Client: A tyrosine on one of the target's strands lies between the binder's two contacting helices. What can mutations teach us about this site?

The target, a DUF3293 domain-containing protein from Alcaligenaceae: MGADRQEELEAVFNNAIYIVYAPEGELRLRIGEDAPALRQLLHKHGTNRAAIITAHNPEARRQGAAANQAAQARLLHQAEELQLPLLHGHNRAEQGDGPVEPTVVILGIEHQDACKLARDFDQVALVYIGEHAPEVVWL

The starting design, an 86-residue minibinder: SKEAEDKEDDEIASVILDHLILEYKSKRSDENMIILAKNLPKYKMSEENKKKTIESAKEILKKDGKRFSKELVEALKKLIEDVEAQ

Predicted structure:
């Protein structure tokens, strides 16, 4: 991956807004910012970790709507097989008109398992929540 | 701008509707369907997406409404009502 493309992707992922649809309403997450509402949600599920994963636009390259929808359905199915609590969400750019991408939010998933799952869908990154504020994990 | 915000809202609504349909087909969780149905009308929709949302919610209720929790039936009926009022 060229240095200019990697720098652009880092800016996109680091500056995006990550929305989680929770029972109490939508949670808005930003990379590197503490998220006490999310930690409270995770605690209710007996965990302190989560991953936010999309199957849209593998390799960070735009795909057609039908291909993206099919990939997202496969991701949901595979995530369900983990038998972990799942929520839905989306990510979008805070500024500008970048695409809205659906996400699956997997509560309690271990870091390595989240990375394996996202790699199976050719994603360049995922967002992981552990002991720190949300972070981008490059794959 | 208002036009850019409306277009973004419509795209978000489309994503939430797709999630609702996927969750319905999986038959995994009434709770996640309730969450999605409550969040969907917060976003202003194009006429095309309003029509799709209403038709999808009505079809879901028709096919499986009797097996849903009372809360889910209410959430789907409220979704239809709120989208019609936009």
């Amino acid at each position: 991956m060229g240095a200019d493309r990697q720098e652009e992707l880092e800016a996109v992922f680091n500056n995006a807004i990550y929305i989680v649809y929770a029972p109490e309403g939508e949670l808005r997450l930003r990379i590197g910012e503490d998220a006490p509402a999310l930690r409270q949600l995770l605690h209710k599920h007996g965990t302190n970790r989560a991953a936010i994963i999309t199957a849209h636009n593998p390799e960070a390259r735009r795909q057609g709507a039908a291909a993206n929808q099919a990939a997202q359905a496969r991701l949901l199915h595979q995530a369900e097989e983990l038998q972990l609590p799942l929520l839905h969400g989306h990510n979008r750019a805070e500024q500008g008109d970048g695409p809205v991408e659906p996400t699956v939010v997997i509560l309690g998933i271990e870091h390595q398992d989240a990375c394996k799952l996202a790699r199976d869908f050719d994603q360049v990154a995922l967002v992981y929540i552990g002991e720190h504020a949300p972070e981008v994990v490059w794959l | 701008s208002k036009e850019a915000e409306d277009k973004e809202d419509d795209e978000i609504a489309s994503v939430i509707l797709d999630h609702l349909i996927l969750e319905y087909k999986s038959k995994r969780s009434d709770e996640n369907m309730i969450i999605l149905a409550k969040n969907l009308p917060k976003y202003k929709m194009s006429e095309e997406n309003k029509k799709k949302t209403i038709e999808s919610a009505k079809e879901i209720l028709k096919k499986d409404g009797k097996r849903f929790s009372k809360e889910l039936v209410e959430a789907l009926k409220k979704l239809i009502e709120d989208v019609e009022a936009q």

Consultant: That tyrosine is the target's Tyr21. Every structure and outcome here is computed, so binding is predicted rather than measured.

Client: Start with tyrosine in place of the binder's His19, which rests against the target's His88 and Pro102.

Consultant: The mutant scores level with the starting design. Tyrosine keeps both contacts and hydrogen-bonds to the target's Gln72 and Thr103 backbone, without predicted benefit.

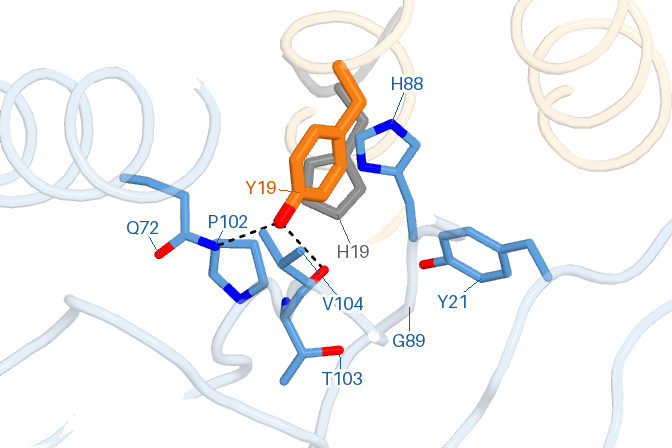
Tyrosine in place of His19 (old side chain gray, new orange), near the target's Gln72, His88 and Pro102 (blue). These views use one predicted model apiece and draw its polar contacts as dashes; the text goes by what most predictions agree on, which may be fewer bonds.

Client: Now leucine in place of Ile12 and aspartate in place of Glu23? The isoleucine touches the target's His90 and Val100; the glutamate hydrogen-bonds to its His88.

Consultant: The predicted effect is negative. Those contacts survive, but aspartate sits near the target's Glu80, and the binder's Glu11 leaves Val100. Charge repulsion or altered packing could be responsible.

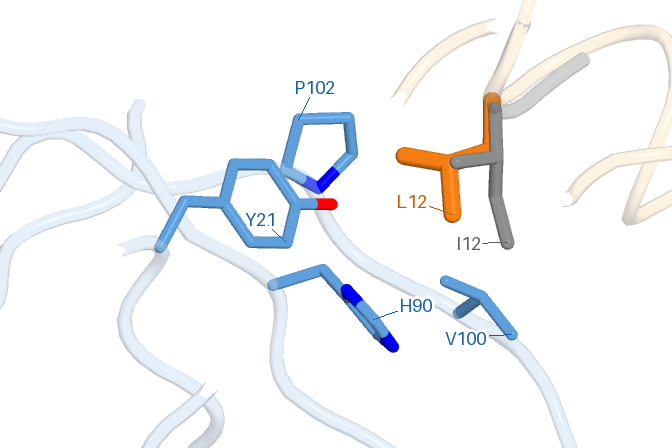
Leucine in place of Ile12, overlaid near the target's His90 and Val100.

Client: What about glutamate in place of Leu22, which meets the target's Ala73, and phenylalanine in place of Leu36, which meets its Tyr21 and His88?

Consultant: That brings a large predicted loss. Glutamate finds no stable partner, and phenylalanine keeps only His88. Lost hydrophobic packing at either position may explain it.

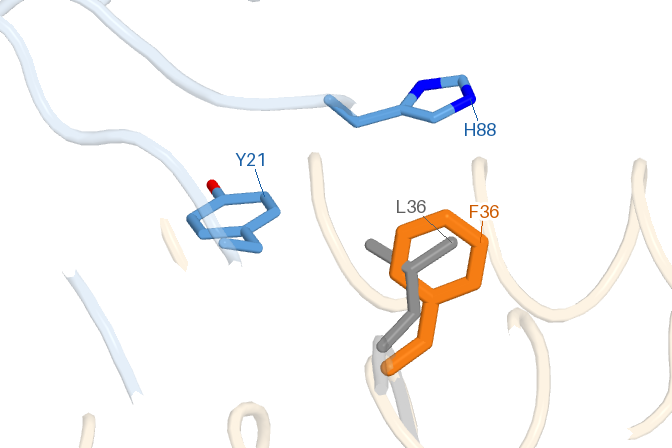
Phenylalanine in place of Leu36, beside the target's Tyr21 and His88.

Client: Take phenylalanine in place of Asn32 and valine in place of Ile35. Asparagine hydrogen-bonds to the target's Leu86 backbone; isoleucine covers its Tyr21, Ala22 and Pro23.

Consultant: The pair is disfavored by the calculation. Valine keeps the same partners, while phenylalanine trades the hydrogen bond for contact with the target's Leu87. That trade or valine's smaller size could be the cost.

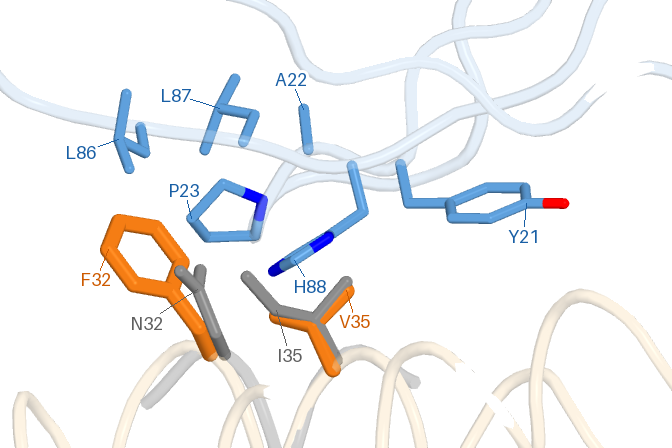
Phenylalanine in place of Asn32 and valine in place of Ile35, near the target's Tyr21, Pro23 and Leu86.

Client: And tryptophan in place of Ile12, the residue against the target's His90 and Val100?

Consultant: The modelled interaction gets weaker. The ring keeps His90 and reaches the target's Ile19, Glu26 and Arg28, but leaves Val100, suggesting a poorer fit.

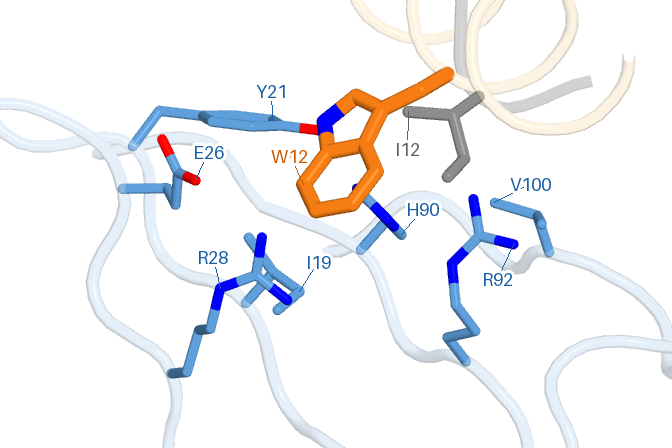
Tryptophan in place of Ile12, among the target's Ile19, Glu26, Arg28, His90 and Val100.

Client: How does phenylalanine in place of His19 fare, where histidine touches the target's His88 and Pro102?

Consultant: The prediction hardly moves. Phenylalanine keeps both and adds the target's Gln72. As with tyrosine, a larger ring seems merely tolerated.

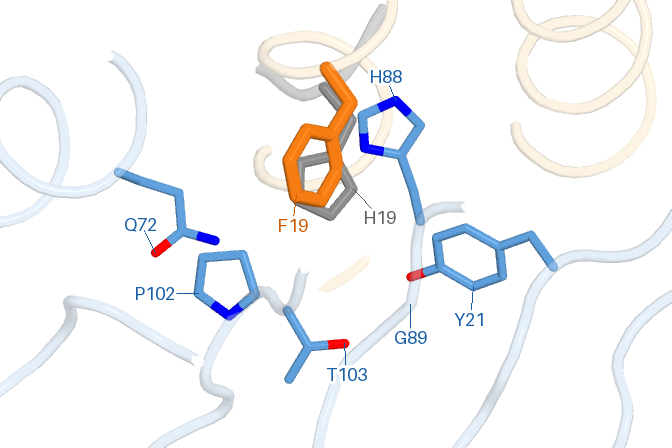
Phenylalanine in place of His19, near the target's Gln72, His88 and Pro102.

Client: Consider leucine in place of Ile35 and tyrosine in place of Leu36. Together, the originals cover the target's Tyr21, Ala22, Pro23 and His88.

Consultant: This mutant scores far below the running best, still the starting design. No reliable bound arrangement emerges, so neither mutation can be singled out.

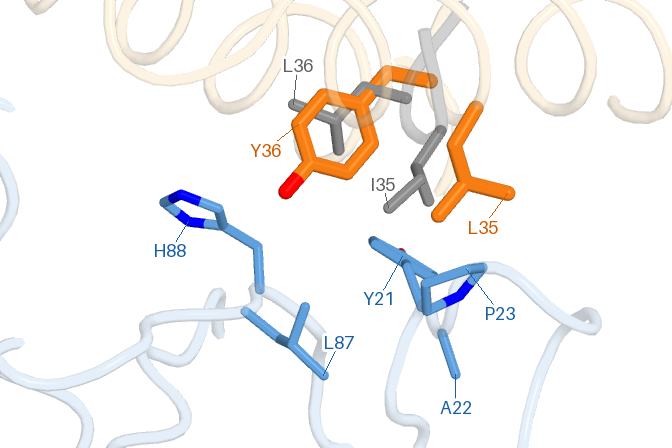
Leucine in place of Ile35 and tyrosine in place of Leu36, with the target's Tyr21, Pro23 and His88.

Client: What of tryptophan in place of Ile35, over the target's Tyr21, Ala22 and Pro23?

Consultant: It gives a predicted loss. Tryptophan adds the target's Glu26 and a hydrogen bond to its Ala22 backbone, but the binder's Leu36 loses His88. The ring may disturb its neighbor's fit.

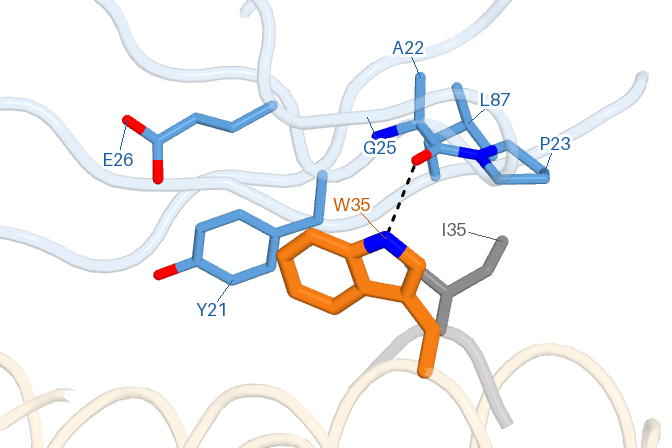
Tryptophan in place of Ile35, near the target's Tyr21, Ala22, Pro23 and Glu26.

Client: Suppose we have lysine in place of Leu36, which lies against the target's Tyr21 and His88.

Consultant: The predicted effect is strongly negative, and the binder's placement becomes uncertain. Burying a charge against those rings is probably costly. The earlier aromatic substitutions, though paired with other mutations, also suggest that leucine is hard to replace.

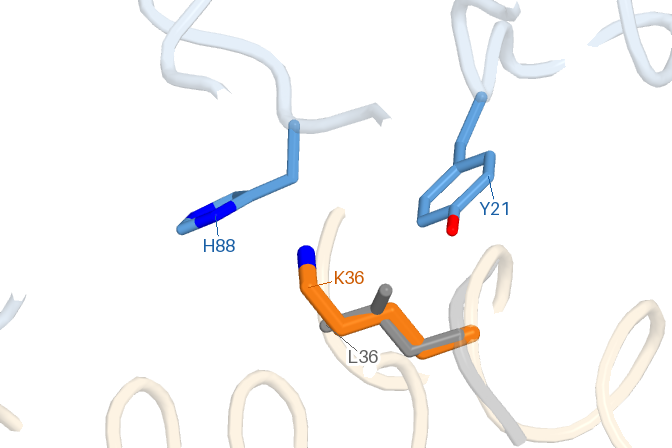
Lysine in place of Leu36, with the target's Tyr21 and His88.

Client: Next is phenylalanine in place of Glu8, which forms a salt bridge with the target's Arg92.

Consultant: There is no clear predicted change. The ring lies against the target's Arg92, Gly96 and Val100, perhaps making up for the lost bridge.

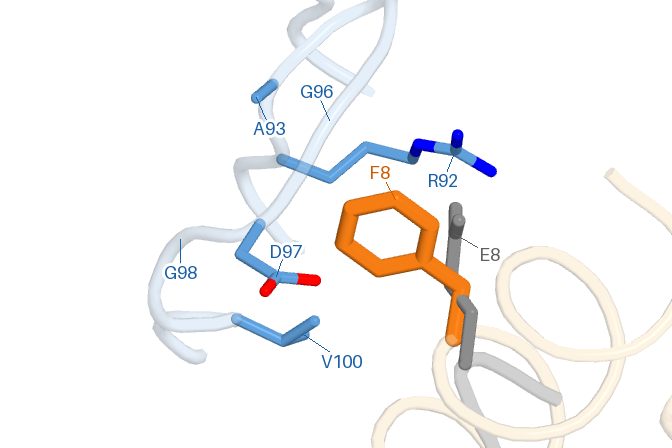
Phenylalanine in place of Glu8, near the target's Arg92, Gly96 and Val100.

Client: And methionine in place of Ile35, on the target's patch of Tyr21, Ala22 and Pro23?

Consultant: It scores below the running best. Methionine gives up Tyr21 and reaches the target's Leu87. Every replacement so far accompanies a predicted loss, suggesting that isoleucine's particular shape suits this patch.

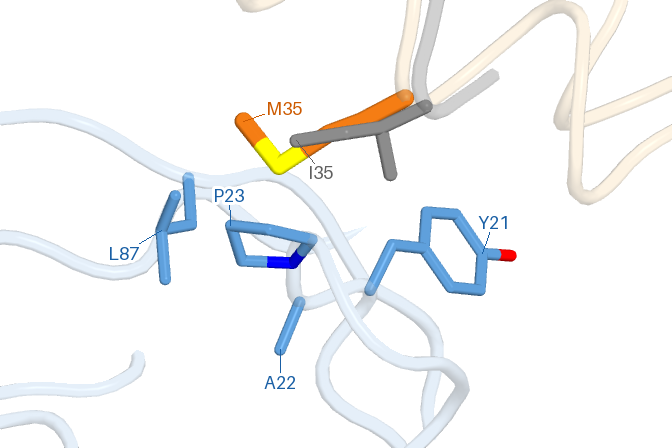
Methionine in place of Ile35, among the target's Tyr21, Ala22, Pro23 and Leu87.

Client: Now glutamine in place of Asn32 and valine in place of Asn39. The first asparagine bonds to the target's Leu86 backbone; the second only grazes its Tyr21 and Glu26.

Consultant: The modelled interaction gets much stronger, and this mutant becomes the running best. Glutamine keeps the hydrogen bond and adds the target's Leu87. Valine settles against Tyr21 and Glu26, and the binder's Tyr43 also packs against Glu26. Extra packing with the polar anchor intact probably helps, though the mutations' shares are unknown.

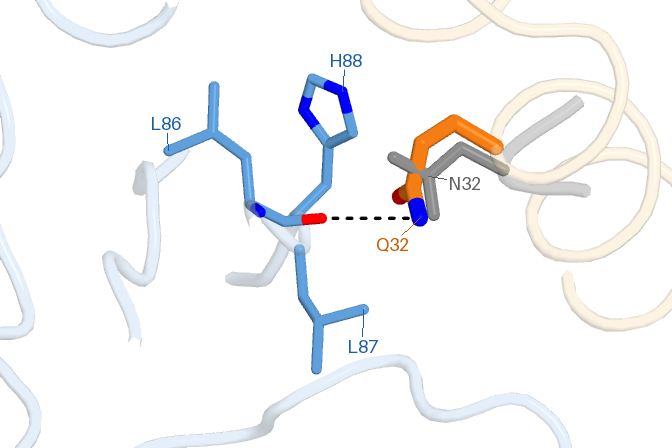
Glutamine in place of Asn32, beside the target's Leu86 and Leu87.

Client: On that background, what about glutamine in place of Glu11, which touches the target's Val100 and hydrogen-bonds to its backbone?

Consultant: The calculation shows no real preference. The contact stays and the hydrogen bond goes, so that bond seems dispensable.

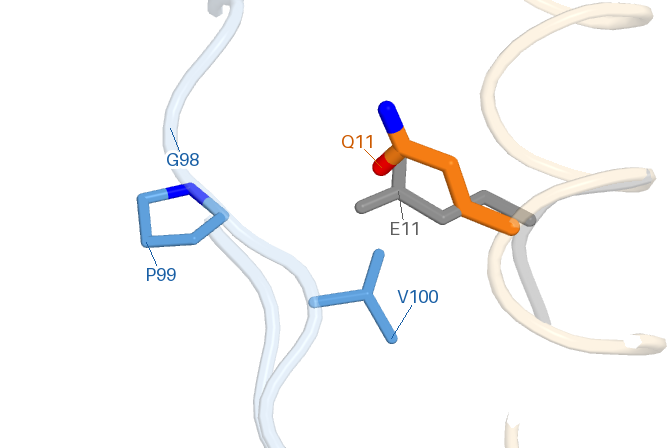
Glutamine in place of Glu11, near the target's Pro99 and Val100.

Client: And isoleucine in place of Val15, against the target's Val100 and Pro102?

Consultant: That is a predicted gain, and it carries forward. Isoleucine has the same partners, and its extra carbon may fill the hydrophobic space better. The binder's Glu8 also reaches Val100, while its Glu11 loses the backbone bond.

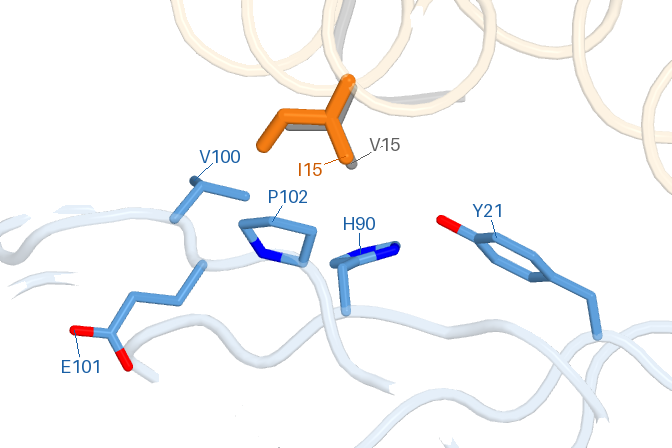
Isoleucine in place of Val15, beside the target's Val100 and Pro102.

Client: Take isoleucine in place of Glu23 and leucine in place of Tyr43. The glutamate, close to the target's Glu80, hydrogen-bonds to its His88; the tyrosine bonds to its Glu26.

Consultant: The calculation strongly disfavors this mutant. Isoleucine still touches His88, but leucine has no lasting contact, and the binder's Leu36 and Val39 lose some packing. Losing both hydrogen bonds plausibly outweighs any relief of charge repulsion, though the mutations can't be judged separately.

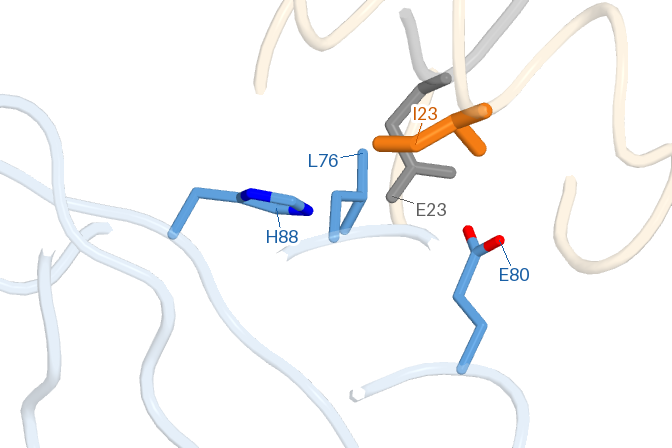
Isoleucine in place of Glu23, near the target's Glu80 and His88.

Client: What about glutamine in place of His19? In the running best, that histidine touches the target's His88 and Pro102 and hydrogen-bonds to His88.

Consultant: The predicted effect is positive, giving a new running best. Glutamine gives up Pro102 and that bond, but still touches His88 and hydrogen-bonds to the target's Gly89 backbone. The binder's Ile15 also gains the target's Glu101. A flexible amide may suit this stretch of backbone better than a ring does.

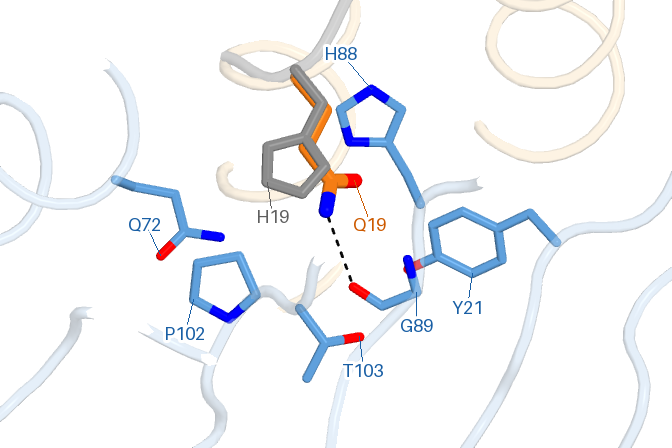
Glutamine in place of His19, near the target's His88, Gly89 and Pro102.

Client: How about arginine in place of Glu8, which now touches the target's Val100 as well as pairing with its Arg92?

Consultant: It scores about even with the running best. Arginine brings like charges together, but packs against both residues and hydrogen-bonds to the target's Ala93 backbone. As with phenylalanine, other contacts may offset the missing salt bridge.

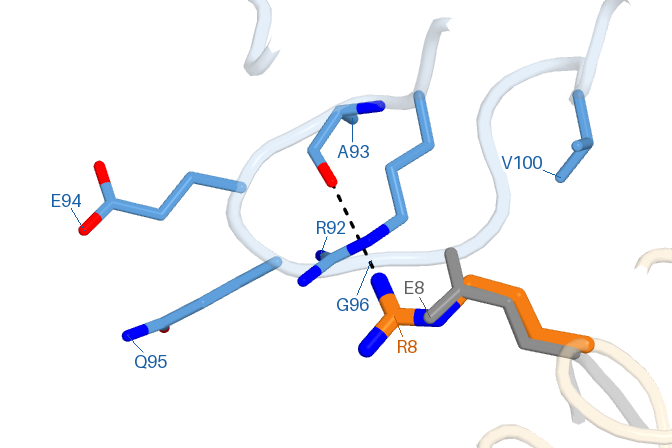
Arginine in place of Glu8, near the target's Arg92, Ala93 and Val100.

Client: And tyrosine in place of Ser26, which now only brushes the target's Glu80?

Consultant: The modelled interaction is essentially unchanged. Tyrosine finds no consistent partner, so this position probably contributes little.

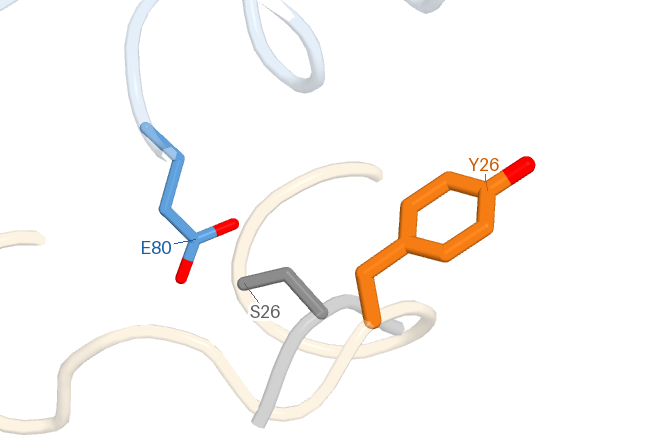
Tyrosine in place of Ser26, with the target's Glu80.

Client: Which design is best overall?

Consultant: The one with isoleucine in place of Val15, glutamine in place of both His19 and Asn32, and valine in place of Asn39. It scores far above the start, with a confidently predicted interface.

Its sequence: SKEAEDKEDDEIASIILDQLILEYKSKRSDEQMIILAKVLPKYKMSEENKKKTIESAKEILKKDGKRFSKELVEALKKLIEDVEAQ

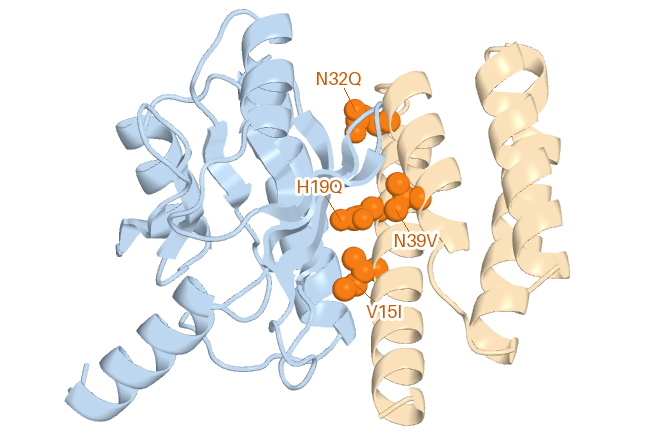
The final complex, with the target pale blue, the binder pale orange and the changed side chains as orange spheres.

Client: So what does this target want from a binder?

Consultant: The predictions favor compact hydrophobic side chains in two areas. The binder's Ile35, Leu36 and Val39 gather around the target's Tyr21, while the binder's Ile12 and Ile15 cover the target's Val100, reaching His90 and Pro102 respectively.

They also favor glutamines at binder positions 19 and 32, bonding to the target's backbone at Gly89 and Leu86. On evidence from paired mutations only, they favor keeping the binder's Leu22 against the target's Ala73 and Leu76, and its Glu23 and Tyr43 bonded to the target's His88 and Glu26. Binder positions 8, 11 and 26 look tolerant.

The calculation disfavors tryptophan at binder positions 12 and 35, methionine at 35 and, most sharply, lysine at 36. Added bulk is best avoided where a smaller side chain already fits.